Designing a minibinder against the CapB domain protein

The target is the CapB domain protein.

Target sequence: MSDDPTLAQRLAGTARRAVDFATRGRSHFERVEDVPCRVTVSGVRGKSTVVRWLNEALVARGLETYAKVTGNEHVSYHDLDAQEFERDGVVRLYENERELREFWPVDAVVAENQGIREYTTRLANELFDPHVVVLVNVRRDHQSTLGATLPDIARAFTRTVPEGAHVVSGDRNDAINDYLRREFRDQNIEFSVAEPRPEYPVGDVFGARSAFVVDETLRALGLDPLDPGRLASYVEDLRGGWSWTRLEGGGLVCNGAMMNDVESTELLRQHLVERLRDSTITPFVFLRRDRAGRTAAFVHYANWLANNGFVDRVHVAGSHAKMFSRRTTADVVYHDHEADAPEAVLDACLDHGHPVYLMGNTVHPFMRALDAEIEGRAVE

Starting binder sequence: MSKSEVFPILLIAEAILEYKIENSKDDEEREDLKELLEFVRSGLEFPDEDSDDDEQEIIVSFVIENM

Here is the predicted structure of the unmutated complex.
Amino acid sequence: MSDDPTLAQRLAGTARRAVDFATRGRSHFERVEDVPCRVTVSGVRGKSTVVRWLNEALVARGLETYAKVTGNEHVSYHDLDAQEFERDGVVRLYENERELREFWPVDAVVAENQGIREYTTRLANELFDPHVVVLVNVRRDHQSTLGATLPDIARAFTRTVPEGAHVVSGDRNDAINDYLRREFRDQNIEFSVAEPRPEYPVGDVFGARSAFVVDETLRALGLDPLDPGRLASYVEDLRGGWSWTRLEGGGLVCNGAMMNDVESTELLRQHLVERLRDSTITPFVFLRRDRAGRTAAFVHYANWLANNGFVDRVHVAGSHAKMFSRRTTADVVYHDHEADAPEAVLDACLDHGHPVYLMGNTVHPFMRALDAEIEGRAVE
Amino acid sequence: MSKSEVFPILLIAEAILEYKIENSKDDEEREDLKELLEFVRSGLEFPDEDSDDDEQEIIVSFVIENM
């Protein structure tokens, strides 16, 4: 059997490639227009979880679905079939367009928005022209420009949403959500916040907002709501990813420092102690010089924990740690993160016989070394 | 409390702490005030790092309570 094309076939192929090149943008948008369920997902943390759960929920409803996750892993889904990429760094927007062409036709698209600035976020939304834009949260990203505030981030986000879309917010800050609601009303964009509903089998606990976001998105698309049992299982699956690490030589540790803020830190604490007979923990708080408001908040939090009998001692390191020590009513152990070895600090935290809960900051070299020490001691 | 209200309050707190440090006769008190002054100065150096209105109010009440 000959695979050699005839001259006529070669000329037709060349003409088709030339037409495709000249009309690439139009052909893409014609395909997008035919997809009845289109979702993009923005935010700093939790995007990939929402994308994966929305993909599952859409497939369960009989929709052929393309989904794209771009966080720490670069994974494309056609329905539930995952395809991993061997690519370091950020997935380019043209790769999303190419993959949609390859999986075409589909009934639904769920794409993690790769943009971290207004312009790039807007481009991703223009590429997919979503019916629903999910905003998982409004947070400073670690690569953000110095001086950017949460209201500035929210304001920039409002300029990225196409006309006629519905925005679903998973953010917990009422002031931010009130701002977004007003701005989107002025733009004729529908807006809703993924809050607890009476029929939900879980409250607004750690991990629940991502599931509420999925349900609110399905409703915004005009689809059947998430089954309460499925919602509960999603929340439990996410919460199950956050547990105590058992260490060689004894002791329990959880590194919750990626939570950053006090509210999220407390939600995770409630989850972690839920199955403990003794709910007492030993916090290790790492403080940043450029986060004065956070530092003050963690002093109040440490005092709140002590006043409620949740801690016997608090360990602290980082900038302002001595000031923290003097202002905290609990017994405080100060550590010098420039002089003290991470393994010795961990040992000191464990010596009280309670589970150790790291909080505050994950990116500082000391905290990365502490995390590596925990990993090196881990038995499960 | 707005961001524009926090910075002037921290400037006032800086001046008060400098005065208290200069006039303190207790070495332990002076060291404590210096630590708080460094915290206030870090807030002046890195304004608006946390833009949550609640956290901005926390900075101000924390400083006032501890001066």
């Amino acid at each position: 059997m000959s695979d050699d094309p005839t001259l006529a076939q070669r000329l037709a192929g060349t003409a088709r490639r030339a037409v495709d090149f000249a009309t690439r943008g139009r052909s893409h948008f014609e395909r997008v227009e035919d997809v009845p369920c289109r979702v993009t997902v923005s935010g700093v943390r939790g995007k990939s979880t929402v994308v994966r759960w929305l993909n599952e929920a859409l497939v369960a409803r009989g929709l052929e679905t393309y989904a794209k996750v771009t966080g720490n892993e670069h994974v494309s889904y056609h329905d539930l079939d995952a395809q991993e990429f061997e690519r370091d760094g950020v997935v380019r927007l043209y790769e999303n367009e190419r993959e949609l062409r390859e999986f075409w036709p589909v009934d639904a698209v769920v794409a993690e928005n790769q943009g971290i600035r207004e312009y790039t976020t807007r481009l991703a939304n223009e590429l997919f022209d979503p019916h629903v834009v999910v905003l998982v949260n409004v947070r400073r990203d670690h690569q953000s420009t110095l001086g950017a505030t949460l209201p500035d981030i929210a304001r920039a986000f409002t300029r990225t949403v196409p006309e006629g879309a519905h925005v679903v917010s998973g953010d917990r800050n009422d002031a931010i959500n009130d701002y977004l609601r007003r701005e989107f009303r002025d733009q004729n964009i529908e807006f809703s916040v993924a809050e607890p509903r009476p029929e939900y089998p879980v409250g607004d606990v750690f991990g629940a907002r991502s599931a509420f976001v999925v349900d609110e998105t399905l409703r915004a698309l005009g689809l059947d709501p998430l089954d309460p049992g499925r919602l509960a299982s999603y929340v439990e699956d996410l919460r199950g990813g956050w547990s105590w690490t058992r260490l060689e030589g004894g002791g329990l540790v959880c590194n919750g420092a990626m939570m950053n803020d006090v509210e999220s830190t407390e939600l995770l604490r409630q989850h972690l102690v839920e199955r403990l007979r003794d709910s007492t923990i030993t916090p290790f708080v790492f403080l940043r010089r450029d986060r004065a408001g956070r530092t003050a908040a963690f002093v109040h939090y440490a005092n709140w924990l002590a006043n409620n009998g949740f801690v016997d001692r608090v360990h602290v390191a980082g900038s302002h740690a001595k000031m923290f020590s003097r202002r905290t009513t609990a017994d405080v152990v100060y550590h010098d993160h420039e002089a003290d070895a991470p393994e010795a600090v961990l040992d000191a935290c464990l010596d009280h016989g309670h589970p150790v809960y790291l909080m505050g900051n994950t990116v500082h070299p000391f905290m990365r070394a502490l995390d590596a020490e925990i990993e090196g001691r881990a038995v499960e | 409390m707005s961001k524009s209200e926090v910075f002037p309050i921290l400037l006032i707190a800086e001046a008060i702490l400098e005065y208290k440090i200069e006039n303190s006769k207790d070495d332990e008190e002076r060291e404590d005030l210096k630590e708080l002054l460094e915290f206030v100065r870090s807030g002046l150096e890195f304004p608006d790092e946390d833009s949550d209105d609640d956290e901005q109010e926390i900075i101000v009440s924390f400083v006032i309570e501890n001066m």

Every structure and binding effect described here is a computed prediction, and none has been measured.

What happens when the starting binder, the first baseline, takes Ser42→Tyr/Phe46→Tyr/Asp52→Glu, with the first swap in helix 2 and the other two in loops? This variant underperforms in silico, so the baseline stays as it is. Tyrosine adds an aromatic ring at 42 and a hydroxyl at 46, while glutamate keeps the acid at 52 on a longer chain. Neither the baseline nor the variant has a modelled pose that can be trusted, so no contact explains the result, and the three swaps can't be told apart.

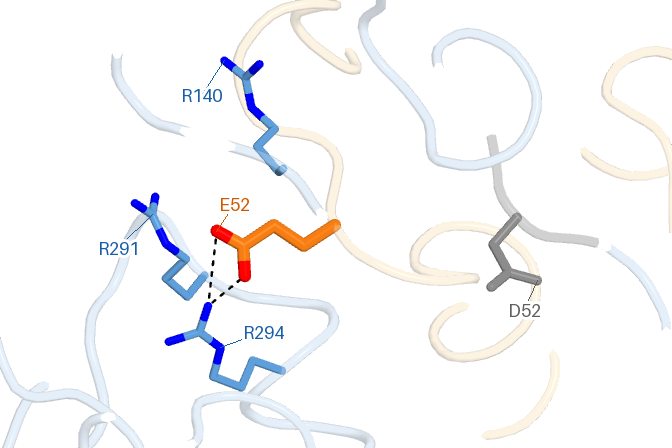
Close-up of the binder's Asp52→Glu, old side chain gray and new one orange, with target residues Arg140, Arg291 and Arg294 in blue; the old binder is laid onto the new pose. Here and below, any dashes link polar atoms that lie close in one sampled model; the text counts only contacts that most of the models share.

What if the starting binder instead takes Glu35→Tyr/Ser42→Asp, both in helix 2? The modelled interaction gets stronger, and both swaps are carried forward into a new baseline. A reliable pose now appears. In it, binder Tyr35 lies against target Lys322, Met323 and Arg326, while binder Asp42 forms a salt bridge with target Arg289 and a hydrogen bond to target His320. An acid facing an arginine is a plausible source of gain, as is an aromatic ring beside Met323. The two swaps arrive together, though, so neither can claim the credit.

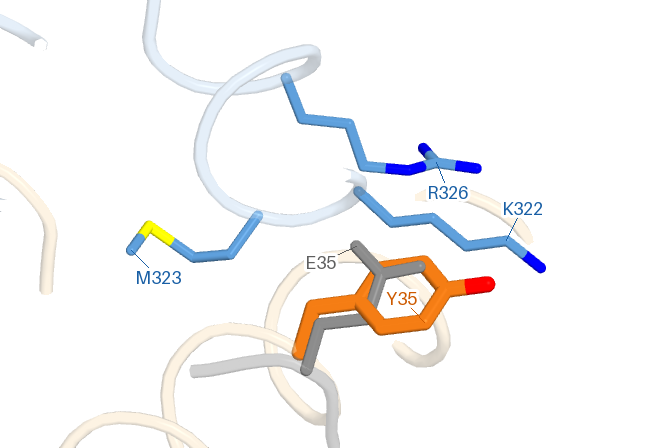
Close-up of the binder's Glu35→Tyr, with target residues Lys322, Met323 and Arg326.

Can two of the binder's hydrophobic side chains be reshaped, with Leu36→Val in helix 2/Phe46→Ile in the loop after it? By the model, this variant is much less likely to bind, and the baseline is kept. There, Leu36 touches target Met323, and Phe46 rests on target Arg289 and Asp290. The variant yields no dependable pose, so neither contact can be counted on. Valine is smaller than leucine and isoleucine lacks the aromatic ring, so lost contact surface may be the cause, but the pair doesn't show which swap matters more.

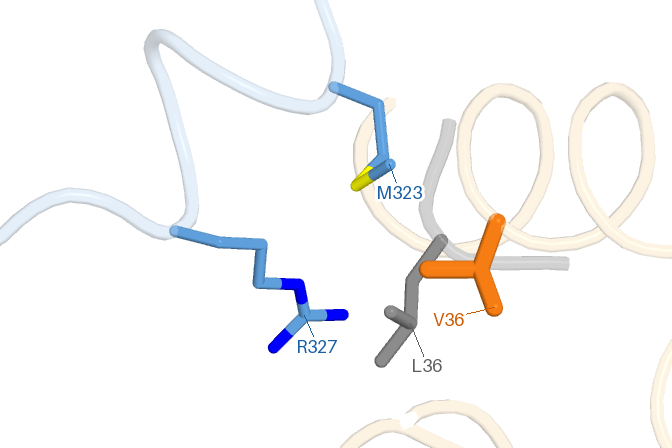
Close-up of the binder's Leu36→Val, with target residues Met323 and Arg327.

What does Phe46→Glu do on its own, in that same loop? It underperforms in silico, and Phe46 stays in the baseline. The phenylalanine's contacts with target Arg289 and Asp290 are no longer seen in any trustworthy pose. Glutamate could in principle attract the arginine, but it gives up the aromatic ring and brings a negative charge towards Asp290, which probably outweighs that benefit.

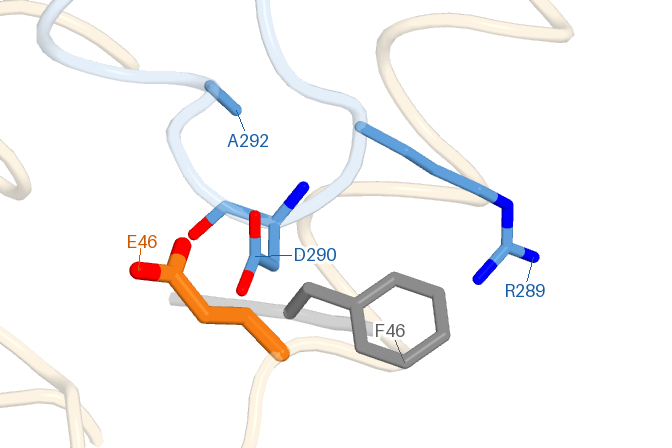
Close-up of the binder's Phe46→Glu, with target residues Arg289, Asp290 and Ala292.

How does the binder respond to Glu38→Phe, a swap of acid for aromatic in helix 2? The modelled interaction becomes far weaker, so Glu38 remains. Yet in the baseline this glutamate makes only a glancing contact with target His320, and the variant has no pose firm enough to compare. So small a contact doesn't account for so large a drop, and the cause stays open.

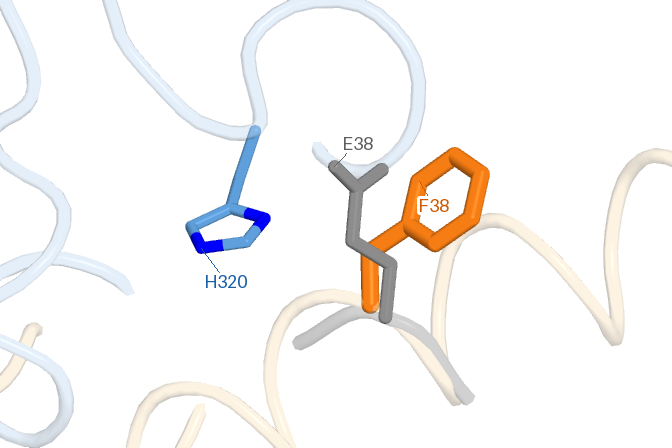
Close-up of the binder's Glu38→Phe, with target residue His320; the variant is laid onto the earlier design's pose.

And if two acids go at once, through Glu28→Arg in helix 2/Glu55→Leu in helix 3? This variant is much less likely to bind, by the model, and the baseline doesn't change. Binder Glu28 had a salt bridge with target Arg326, and binder Glu55 sat against target Gly293; the variant has no reliable pose that keeps either. Arginine at 28 would set like charges against each other, a likely penalty, though the share owed to position 55 is unknown.

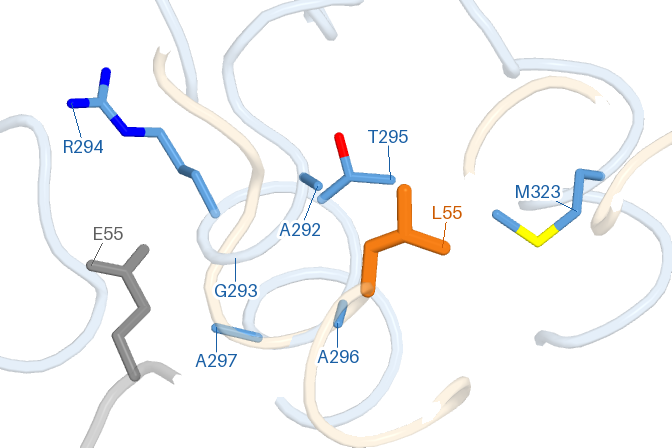
Close-up of the binder's Glu55→Leu, with target residues Ala292, Gly293, Arg294, Thr295, Ala296, Ala297 and Met323; the variant is laid onto the earlier design's pose.

Does helix 2 need its acid at position 32, or will Asp32→Ser serve? The variant underperforms in silico, and Asp32 is retained. In the baseline it lies against target Arg326 and forms a salt bridge with target Arg327. Serine is polar but uncharged, so it can't replace that salt bridge, which probably explains the loss. No dependable pose is left to show what serine does instead.

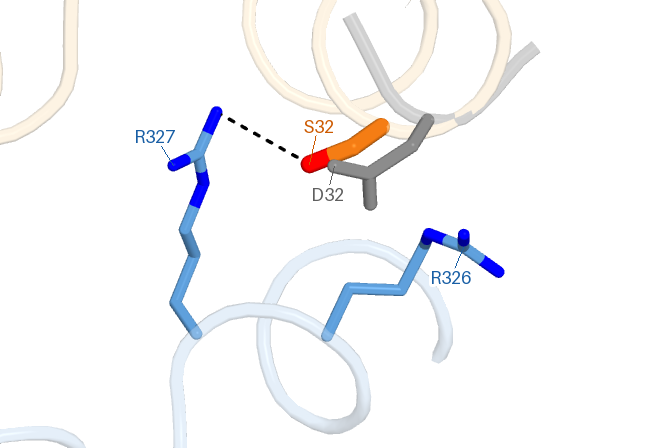
Close-up of the binder's Asp32→Ser, with target residues Arg326 and Arg327.

What follows from Asp32→Pro/Asp42→Gly in helix 2 together with Ile58→Phe in helix 3? The modelled interaction weakens greatly, and none of the three is kept. The baseline's acids at 32 and 42 pair with target Arg327 and Arg289, and its Ile58 touches target Ala296. With this variant, no confident placement remains. Losing two negative charges beside arginines is a likely part of the problem, but the triple change can't be divided into separate effects.

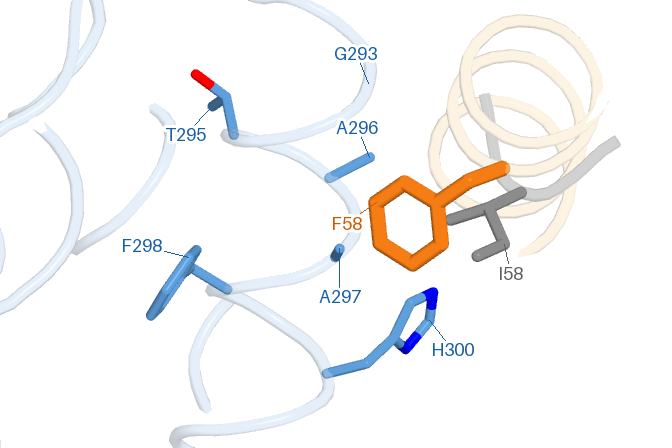
Close-up of the binder's Ile58→Phe, with target residues Gly293, Thr295, Ala296, Ala297, Phe298 and His300; the variant is laid onto the earlier design's pose.

Can the binder do without two other acids, with Asp42→Ala in helix 2/Asp48→Arg in the loop? By the model it is less likely to bind, and both aspartates stay. Asp42 holds target Arg289 by a salt bridge and target His320 by a hydrogen bond, while Asp48 rests against target Arg291. Alanine can make neither polar contact, and arginine at 48 would probably repel Arg291. Which swap costs more isn't resolved, and the variant's pose is too uncertain to help.

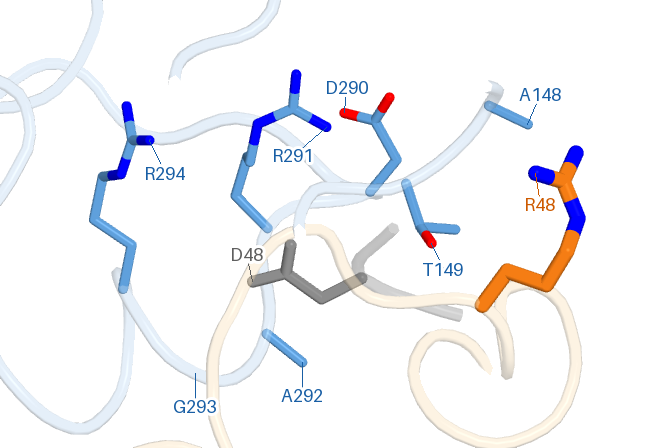
Close-up of the binder's Asp48→Arg, with target residues Ala148, Thr149, Asp290, Arg291, Ala292, Gly293 and Arg294; the variant is laid onto the earlier design's pose.

Would gentler changes pass, such as Asp32→Gln in helix 2/Glu49→Asp in the loop? This variant also underperforms in silico, leaving the baseline untouched. Asp32 has its salt bridge with target Arg327, and Glu49 has one with target Arg140. Glutamine is neutral, and aspartate keeps the charge on a shorter chain, so either salt bridge might suffer. The variant's pose isn't reliable enough to tell which does.

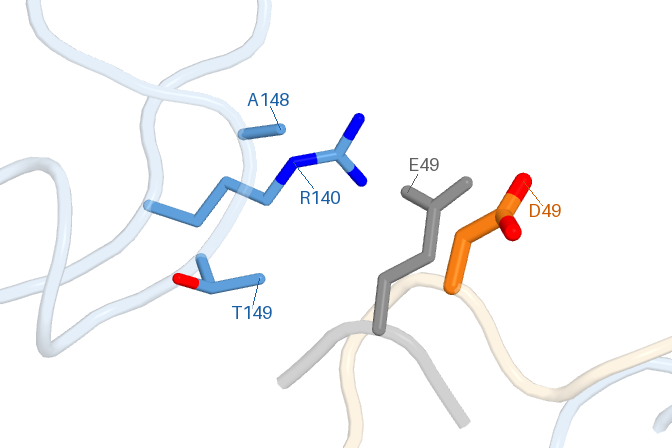
Close-up of the binder's Glu49→Asp, with target residues Arg140, Ala148 and Thr149.

What about Ile59→Leu in helix 3, which merely rearranges a hydrophobic side chain? It outperforms the baseline in silico, and Leu59 is carried forward. Both side chains touch target Ala292 and Gly293. Meanwhile, a hydrogen bond from the backbone of binder Asn66 to target Arg327 disappears. The listed contacts therefore don't explain the gain; leucine's different shape may simply fit better.

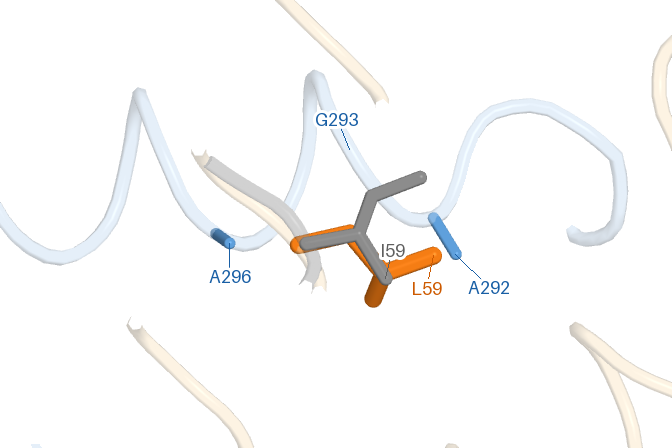
Close-up of the binder's Ile59→Leu, with target residues Ala292, Gly293 and Ala296; the old binder is laid onto the new pose.

What does the new baseline make of Asp32→Gln in helix 2 with Asp54→Glu/Phe62→Asp in helix 3? The modelled interaction gets much weaker, and all three swaps are dropped. Phe62 had lain against target Ala296, Val299, Met323 and Arg327, Asp32 had bridged to Arg327, and Asp54 had no steady contact. An acid at 62 would place a charge among largely hydrophobic neighbours, a probable cause of harm. Still, the swaps come as a group, and no trustworthy pose survives.

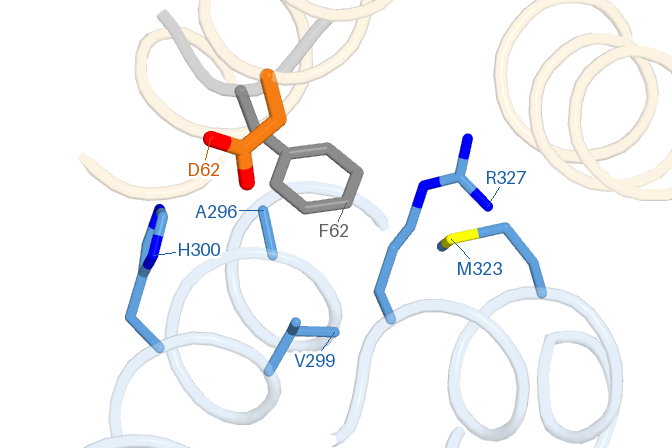
Close-up of the binder's Phe62→Asp, with target residues Ala296, Val299, His300, Met323 and Arg327; the variant is laid onto the earlier design's pose.

Does an aromatic replacement at 62 change the picture, in Asp32→Gln/Asp54→His/Phe62→Trp? The variant is still less likely to bind than the baseline, by the model, and is set aside. This time the pose is readable. Binder Gln32 stays near target Arg326 but loses the salt bridge with Arg327. Trp62 keeps Val299, Met323 and Arg327 but not Ala296, and His54, like Asp54, has no steady contact. Elsewhere Glu38 gains contact with His320, while Leu36 loses Met323 and Glu55 loses Gly293. The missing charge at 32 is a reasonable suspect, though not an isolated one.

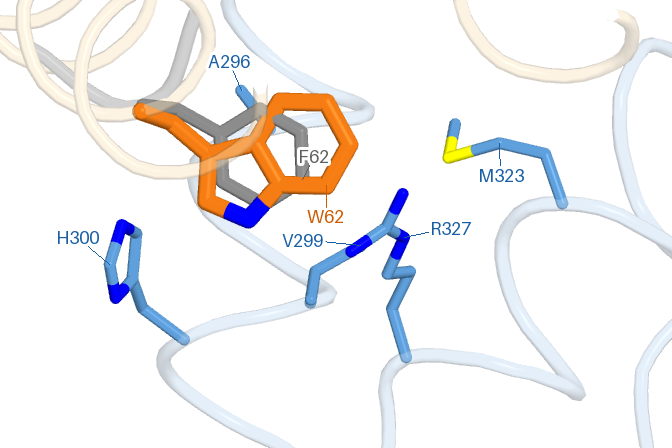
Close-up of the binder's Phe62→Trp, with target residues Ala296, Val299, His300, Met323 and Arg327; the old binder is laid onto the new pose.

What does one added hydroxyl do, in Phe39→Tyr in helix 2? It outperforms the baseline in silico, and Tyr39 is carried forward. The ring keeps all its neighbours on the target: Ala292, Thr295, His320 and Met323. The tyrosine side chain also makes a hydrogen bond to the backbone of Ala292. With a single swap and a single new contact, that bond is the likeliest reason for the gain.

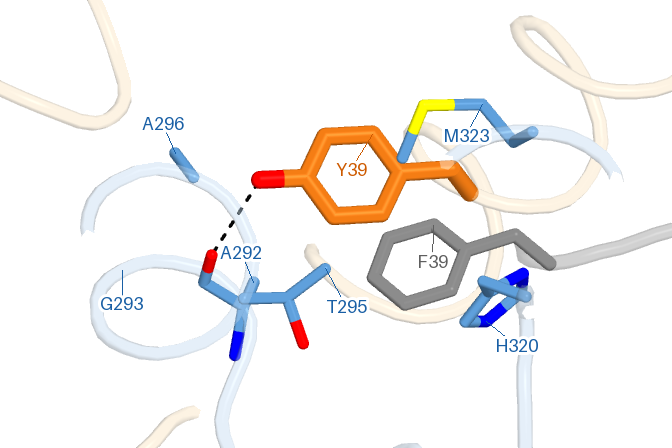
Close-up of the binder's Phe39→Tyr, with target residues Ala292, Gly293, Thr295, Ala296, His320 and Met323.

If charge is what position 32 needs, is Asp32→Glu acceptable? The modelled interaction gets weaker, so aspartate stays. Glutamate remains beside target Arg326, yet the salt bridge with Arg327 is gone, as is the one between binder Glu49 and target Arg140. The acid is the same but its chain is longer, which suggests that length matters here as well as charge.

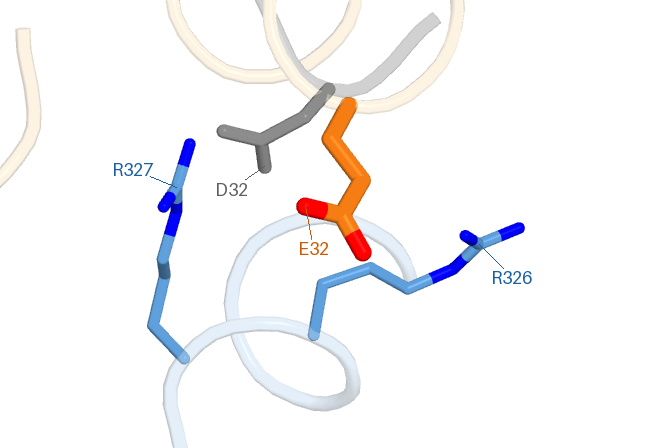
Close-up of the binder's Asp32→Glu, with target residues Arg326 and Arg327.

What comes of Leu11→Gln in helix 1/Gly43→Ala in helix 2/Ile58→Thr in helix 3? Together they outperform the baseline in silico, and all three are carried forward. The contacts hardly move: position 11 has no steady one before or after, position 43 only grazes target Ala292, and Thr58 still touches target Ala296 and Ala297 as Ile58 did. The salt bridge between binder Glu49 and target Arg140 is lost. Nothing in these contacts explains the gain, nor does the set show which swap supplies it.

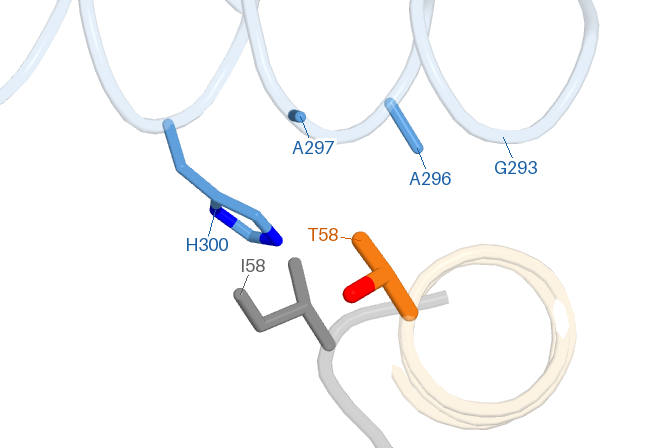
Close-up of the binder's Ile58→Thr, with target residues Gly293, Ala296, Ala297 and His300.

Which design is the overall best, then? It is this last variant, which carries Leu11→Gln, Glu35→Tyr, Phe39→Tyr, Ser42→Asp, Gly43→Ala, Ile58→Thr and Ile59→Leu, and is predicted to bind far better than the starting binder.

Final binder sequence: MSKSEVFPILQIAEAILEYKIENSKDDEEREDLKYLLEYVRDALEFPDEDSDDDEQETLVSFVIENM

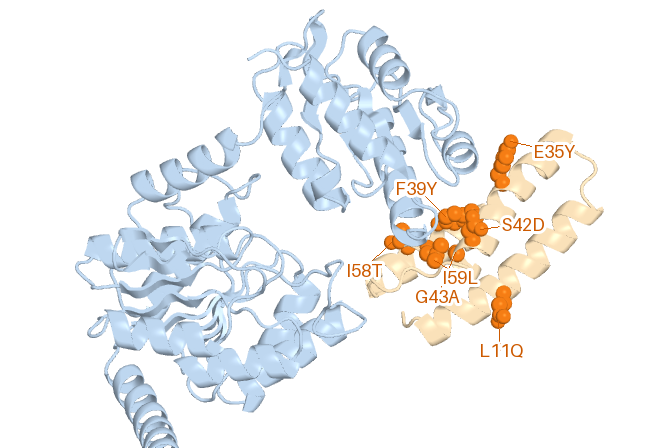
The whole final complex, target pale blue and binder pale orange, with the side chains that differ from the start shown as orange spheres.

What does this target want from a binder? The predictions favor acids facing its arginines. In the final model, binder Glu28 and Glu31 pair with target Arg326, Asp32 with Arg327, Asp42 with Arg289, Asp48 with Arg291 and Asp50 with Arg140. Position 32 is the best tested: serine and glutamate each do worse there alone, and variants containing glutamine or proline also fall short. Glu49 looks less critical, since its salt bridge is absent from the best design.

Between those charges, the predictions favor hydrophobic and aromatic side chains: Tyr35 and Leu36 near Met323, Tyr39 with its added hydrogen bond to Ala292, Leu59 against Ala292, and Phe62 among Ala296, Val299, Met323 and Arg327. Phe46, beside Arg289 and Asp290, does better than glutamate, and variants with tyrosine or isoleucine there also lose. Position 58 accepts threonine within a winning set.

What is best avoided? Neutral replacements for Asp32 and phenylalanine at 38 both look costly. Arginine at 28 or 48, and an acid at 62, are also poor bets, though those were tried only alongside other swaps.